# Reshaping a minibinder against a Bacteroidota ATP-binding protein

The surface this binder covers is largely helical, with exposed hydrophobic side chains set among polar and charged ones and a flanking stretch of loop. It belongs to an ATP-binding protein from Bacteroidota, possibly a single domain of it.

Target: MPNKMSLQFGASTENLPIIRHFVQTHLRPIVADSLKVNQITVAIEELCANSILHANKEDPEKELRLELRLQGHTLHIYLYDPAPPYDLHAYPQEPRLLRADTNRPGGFGIYLIRRLIDRIDIRRRKGGSSVYHLVKELAP

Starting binder, 87 residues: MSVKDLFRRYGDDPRVRRLLDALSDEFLETVAEIVARLERRRGRRISPPELYAVFLLYLVEISEFESLDDFVDYVDEIIDRIERASR

Predicted starting complex, target first:
Amino acid sequence: MPNKMSLQFGASTENLPIIRHFVQTHLRPIVADSLKVNQITVAIEELCANSILHANKEDPEKELRLELRLQGHTLHIYLYDPAPPYDLHAYPQEPRLLRADTNRPGGFGIYLIRRLIDRIDIRRRKGGSSVYHLVKELAP
Amino acid sequence: MSVKDLFRRYGDDPRVRRLLDALSDEFLETVAEIVARLERRRGRRISPPELYAVFLLYLVEISEFESLDDFVDYVDEIIDRIERASR
Repeated sequence: MPNKMSLQFGASTENLPIIRHFVQTHLRPIVADSLKVNQITVAIEELCANSILHANKEDPEKELRLELRLQGHTLHIYLYDPAPPYDLHAYPQEPRLLRADTNRPGGFGIYLIRRLIDRIDIRRRKGGSSVYHLVKELAP
Repeated sequence: MSVKDLFRRYGDDPRVRRLLDALSDEFLETVAEIVARLERRRGRRISPPELYAVFLLYLVEISEFESLDDFVDYVDEIIDRIERASR
């Protein structure tokens, strides 16, 4: 019945390696496909990095919580963010990574989340905080 | 080429470094092999933006290919397009 794992962390990029380790440690025993572990890890790290850097401005007093739940073959990922939601759907177009932006930094995090995750739901909570709910199917 | 070579050559590029730190050794070993094949074909080192493209294409699109050779052919064509667009 241990199908729920949680990590709480301050809004500092110093915590990204801790978040990565948490994700990998809990996914490896339940996800046989190592490519899928890599895809999910990168998507979660990009989500957390966006929240840390943009929504919470690297304020370590702001606390976030990452939660992983396995329900059958479906992985549910929740990020509880004290900041108001930023709209991941406001980036609808693929970045031009293959042409004009090869020499430019950035811009790929939201694209990766959209390509690697099957469903994204964003909810504003009472008090102004937000929950990002990502869904990934793990079954063949 | 080795995973250590990837870190040595590209570890100073912040976009690439985050991927190097996040991805499994198995994944990075395959990327190192892709890079080695690309460099043999092209007669030069690939640049950090080109490596970043290799990472993204592998993460997103490798499932669509039956062999590594076919994937390398595809990536090689993408790099050609990038070169033409920057001239």

Every structure and outcome here is computed; none comes from an assay.

At the start, the binder's second and third helices and their connecting loop lie along the target's Asn38, Val42 and Glu46, while its fourth helix reaches the target's Phe108, Leu112 and Leu116. Each step is compared with the baseline, the best design up to that point.

## Step 1: L19V

The binder with L19V is predicted to underperform the baseline. Leu19, in the binder's second helix, rests on the target's Val42, and with valine there the complex no longer models reliably. The shorter, β-branched side chain probably reaches less well and is less comfortable in a helix.

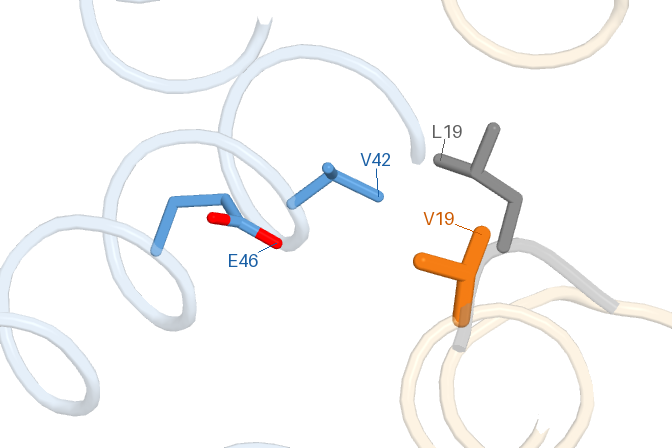
L19V beside the target's Val42 and Glu46, with the old side chain gray, the new one orange and target residues blue. In every panel, a dashed line is a polar contact in that particular model; some don't hold up in repeat predictions, and the text doesn't count them.

## Step 2: R18N

I'd call R18N a heavy loser for predicted binding. On the same helix, the binder's Arg18 forms a salt bridge with the target's Glu46. Asparagine has neither the charge nor the reach for that, which may be why no convincing binding mode emerges.

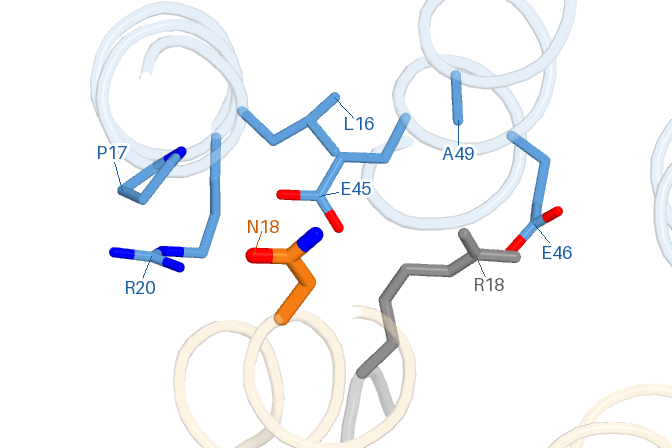
R18N with the target's Leu16, Arg20, Glu45, Glu46 and Ala49.

## Step 3: L56F+A85R

L56F+A85R raises predicted affinity sharply and becomes the baseline. Leu56, in the binder's fourth helix, touches the target's Phe108 and Leu112; phenylalanine keeps Leu112 and trades Phe108 for Leu97 and Tyr111. Position 85, in the fifth helix, has no lasting contact either way. Elsewhere, the binder's Arg18 picks up the target's Ala49, while its Ala22 stops packing against the target's Arg20. A broader ring on a hydrophobic patch is an attractive explanation, but the substitutions arrive together, so I can't assign credit.

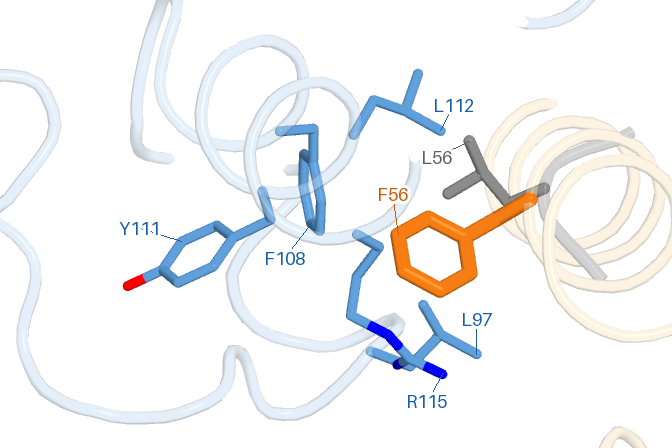
L56F among the target's Leu97, Phe108, Tyr111, Leu112 and Arg115.

## Step 4: R85K

With R85K, predicted binding stays about level. Neither side chain engages the target consistently, although the binder's Leu59 gains a contact with the target's Leu112. One exposed positive residue seems as good as the other here, and Arg85 stays.

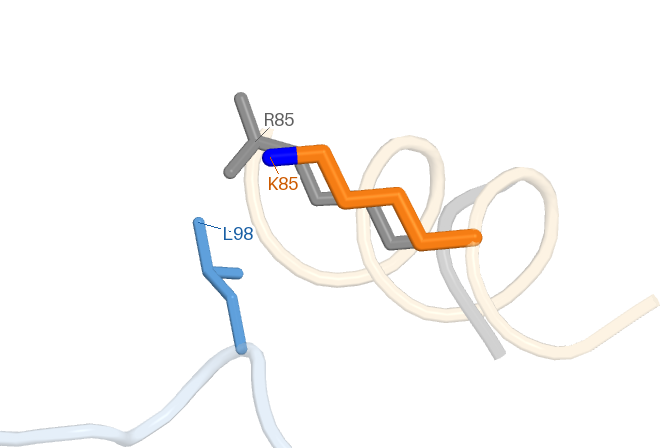
R85K near the target's Leu98.

## Step 5: Y52I

For Y52I, the predicted call is no real difference. Tyr52, in the binder's fourth helix, lies against the target's Phe108 and hydrogen-bonds to its backbone. Isoleucine keeps only the packing, suggesting that hydrophobic contact suffices. The baseline retains tyrosine.

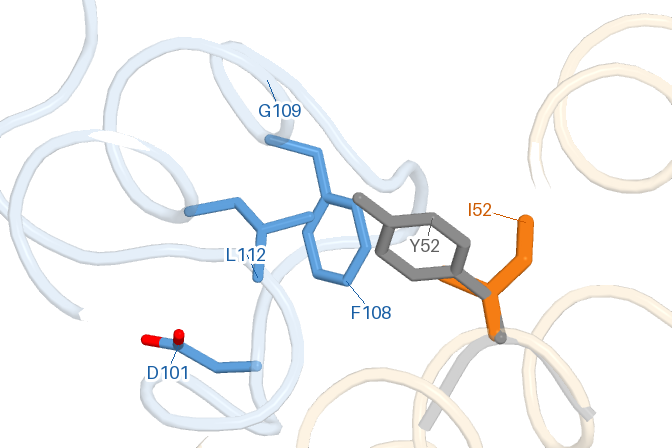
Y52I with the target's Asp101, Phe108, Gly109 and Leu112.

## Step 6: E26P+L59F

The binder with E26P+L59F is expected to fall far short of the baseline, and it cannot be placed on the target with confidence. Glu26, in the binder's third helix, only grazes the target's Ser34. Leu59, in the fourth, sits against the target's Asn38, Gln39 and Val42, with a backbone hydrogen bond to Gln39. Proline could disturb the helix, or phenylalanine could crowd a snug site; this pair doesn't distinguish them.

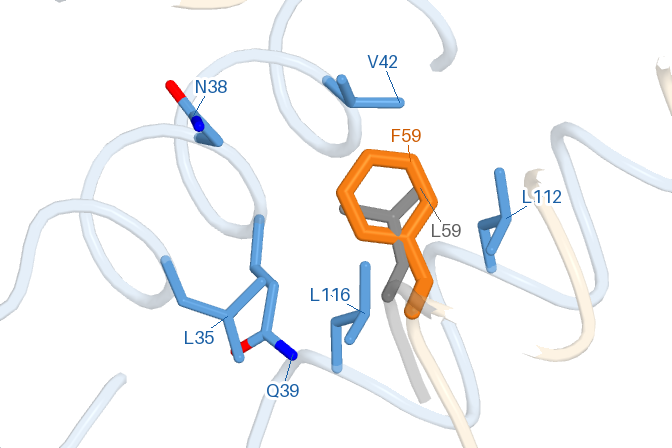
L59F with the target's Leu35, Asn38, Gln39, Val42, Leu112 and Leu116.

## Step 7: A53S

I'd call A53S neutral for predicted binding. Ala53, in the binder's fourth helix, nestles against the target's Leu97 and Leu98, whereas serine merely brushes them. That contact apparently contributes little. Alanine stays.

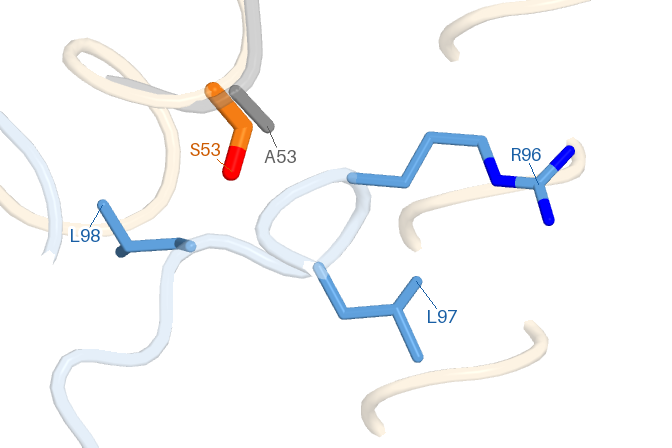
A53S beside the target's Arg96, Leu97 and Leu98.

## Step 8: L23M

L23M lowers predicted affinity substantially. Leu23 sits in the loop after the binder's second helix, against the target's Asn38 and Val42. Methionine has the same partners, so the contacts don't explain the loss. Perhaps leucine's compact, branched shape holds the loop better.

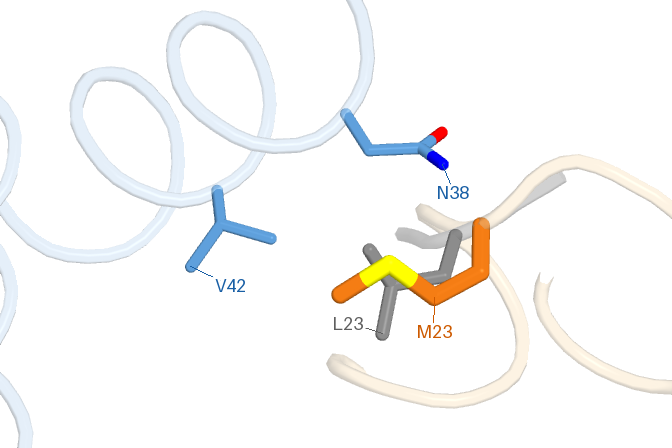
L23M against the target's Asn38 and Val42.

## Step 9: R15G

With R15G, predicted binding improves, and the substitution is carried forward. Arg15, in the binder's second helix, originally hydrogen-bonded to the backbone of the target's Arg104, but by now it only skims Thr102 and Phe108. Glycine makes no persistent contact, while the binder's Phe56 gains the target's Pro95 and Arg115. Removing a long, underused side chain may let the surfaces settle together.

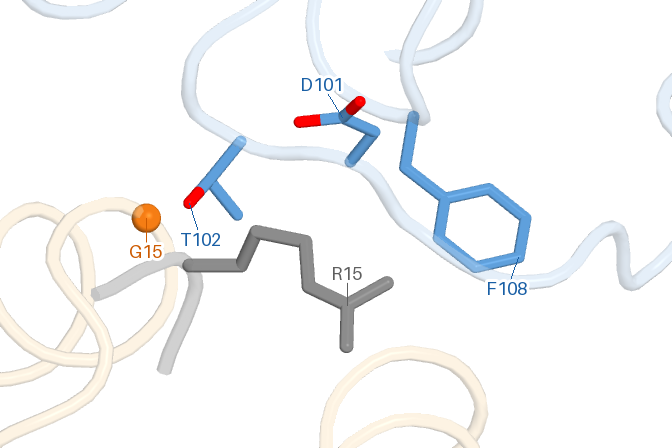
R15G near the target's Asp101, Thr102 and Phe108.

## Step 10: V60L

For V60L, the predicted call is much worse. Val60, in the binder's fourth helix, leans on the target's Arg115, and leucine touches Leu116 as well. The added contact doesn't account for the drop; I suspect the longer side chain fits poorly where the helices approach each other.

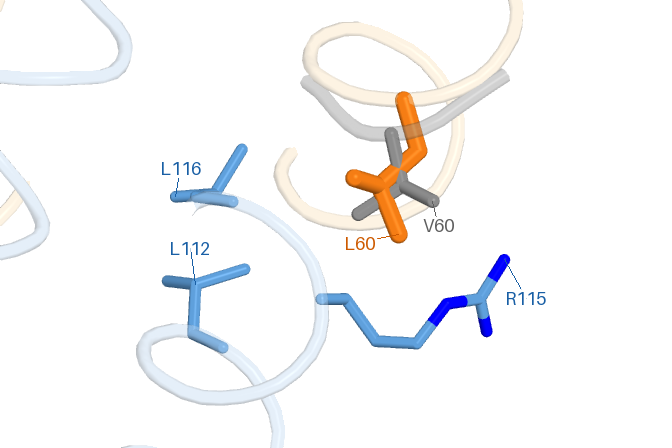
V60L facing the target's Leu112, Arg115 and Leu116.

## Step 11: I62Y

The binder with I62Y is predicted to bind more weakly than the baseline. Ile62, further along the binder's fourth helix, meets the target's Leu35, and tyrosine fails to hold that contact. The larger, more polar ring presumably cannot sit where the compact aliphatic group does.

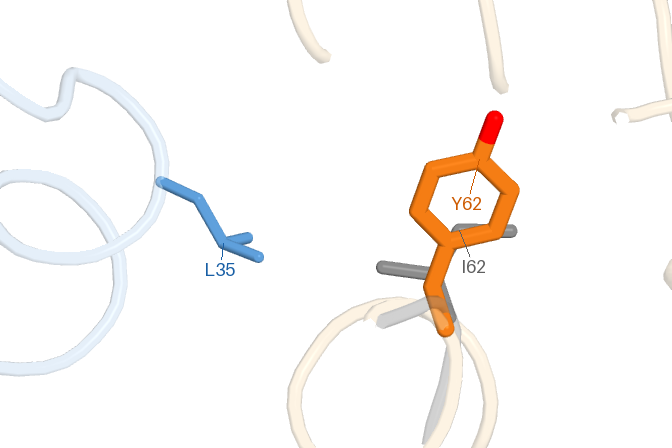
I62Y beside the target's Leu35.

## Step 12: F56E

I'd count F56E a loser for predicted binding. The binder's Phe56 packs against the target's Pro95, Tyr111, Leu112 and Arg115. Glutamate loses Arg115, keeps the rest, and adds Arg96, including a hydrogen bond to its backbone. The binder's Tyr52 and Leu57 also gain the target's Arg96 and Pro95, respectively. These gains probably cannot repay the cost of replacing a ring with a charge in mostly hydrophobic surroundings.

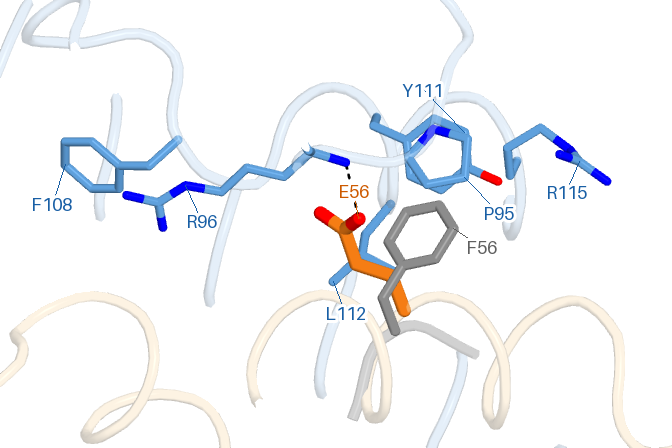
F56E among the target's Pro95, Arg96, Phe108, Tyr111, Leu112 and Arg115.

## Step 13: D21S+V60L

D21S+V60L cuts predicted affinity steeply. Position 21, in the binder's second helix, keeps its backbone hydrogen bond to the target's Arg20, and Leu60 again adds the target's Leu116 to Arg115. The binder's Leu57 gains the target's Leu98, but its Phe56 loses Arg115. V60L alone gave a large drop on this same baseline, so it could explain this one; serine evidently offers no rescue.

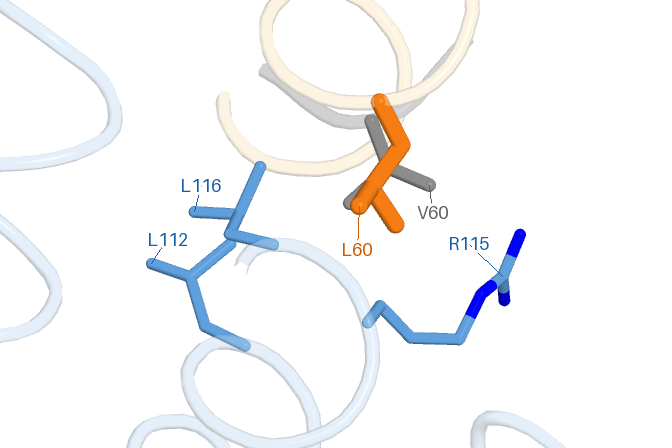
V60L, from the paired substitution, with the target's Leu112, Arg115 and Leu116.

## Step 14: R18Y+E61Q

With R18Y+E61Q, predicted binding deteriorates. The binder's Arg18 contacts the target's Leu16 and Ala49 besides bridging to Glu46; tyrosine keeps only Glu46, through packing and a hydrogen bond. In the fourth helix, Glu61 just reaches the target's Arg115, whereas glutamine has no stable partner. The binder's Phe56 loses Arg115 too. A cost from breaking the salt bridge would agree with R18N, but both substitutions remove a charge, and either could contribute.

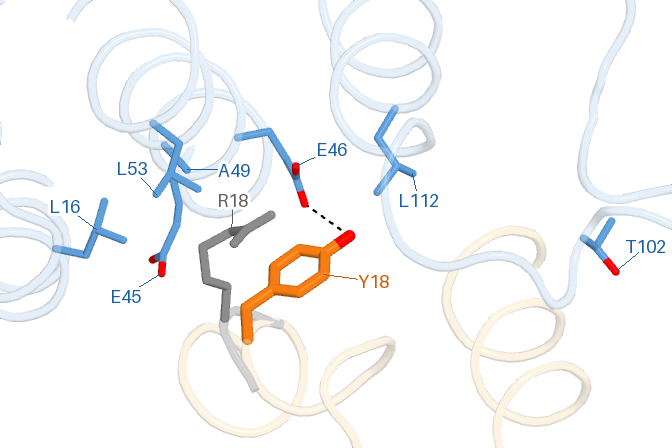
R18Y with the target's Leu16, Glu45, Glu46, Ala49 and Leu53.

## Step 15: P14A+F27W

For P14A+F27W, the predicted call is far worse, with no trustworthy model of the complex. Pro14, in the binder's second helix, has no regular target partner, while Phe27, in the third, covers the target's Leu35 and Asn38. Tryptophan may be too bulky there, or proline may help shape the binder; the effects can't be separated.

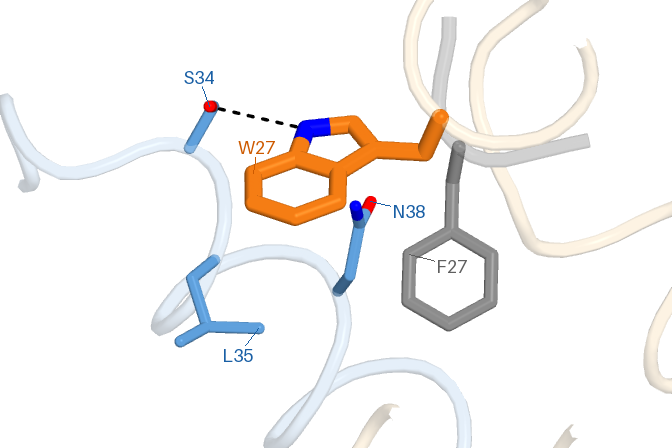
F27W against the target's Ser34, Leu35 and Asn38.

## Step 16: P48I

The binder with P48I is predicted to outbind the baseline and replaces it. Position 48, in the binder's fourth helix, holds no contact with the target as either residue. Elsewhere, the binder's Glu61 forms a salt bridge with the target's Arg115, and its Ile82 meets the target's Arg99, while its Leu59 leaves the target's Asn38 and Val42. The benefit looks indirect: releasing proline's backbone constraint may let the helix reseat.

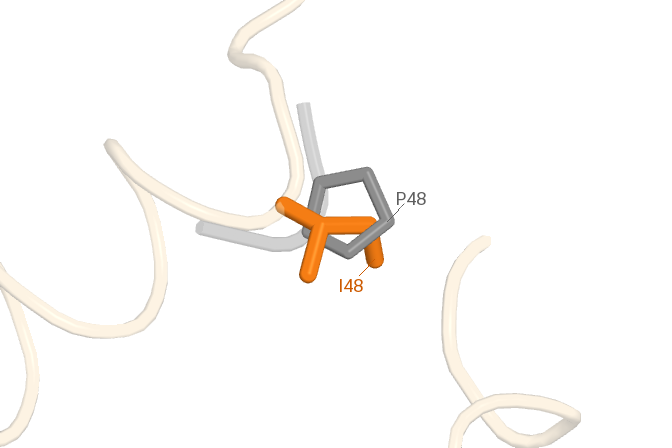
P48I, with no target residue close enough to be drawn.

## The resulting design

The best design carries R15G+P48I+L56F+A85R. It is predicted to bind far better than the starting binder, with a confidently modelled interface.

Final sequence: MSVKDLFRRYGDDPGVRRLLDALSDEFLETVAEIVARLERRRGRRISIPELYAVFFLYLVEISEFESLDDFVDYVDEIIDRIERRSR

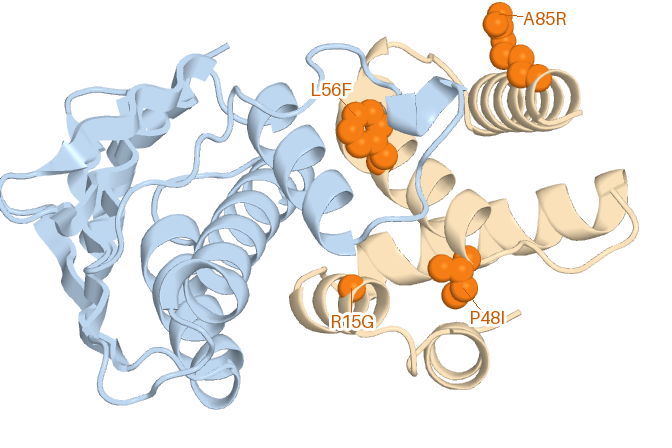
The whole final complex, with the target pale blue, the binder pale orange and the side chains that differ from the start as orange spheres.

## What this target wants

Along one side of the site, the predictions favor a long, positive side chain at binder position 18, paired with the target's Glu46, and leucines at 19 and 23 over the target's Val42. The binder's Ser24 hydrogen-bonds to the target's Asn38, though it was never varied. Over the target's Leu35, they favor isoleucine at binder position 62. Binder residues Phe27 and Leu59 are worth keeping, although their larger replacements were tried only in pairs.

On the other side, they favor a hydrophobic ring at binder position 56, which ends up among the target's Leu97, Leu98, Phe108, Tyr111, Leu112 and Arg115. Binder position 60 prefers valine to leucine, and Glu61 complements the target's Arg115. Binder position 52 takes tyrosine or isoleucine, and 53 alanine or serine. At the margins, glycine at 15 and isoleucine at 48 are predicted to help without steady contacts of their own. The binder's Arg85 finishes near the target's like-charged Arg99, so I wouldn't assume it is optimal.

The predictions argue against neutralizing binder position 18, shortening 19, putting an acid at 56, or enlarging 60 or 62. Even conservative swaps such as L23M and V60L are computed to be costly, so the fit of a side chain seems to matter more than how many neighbours it touches.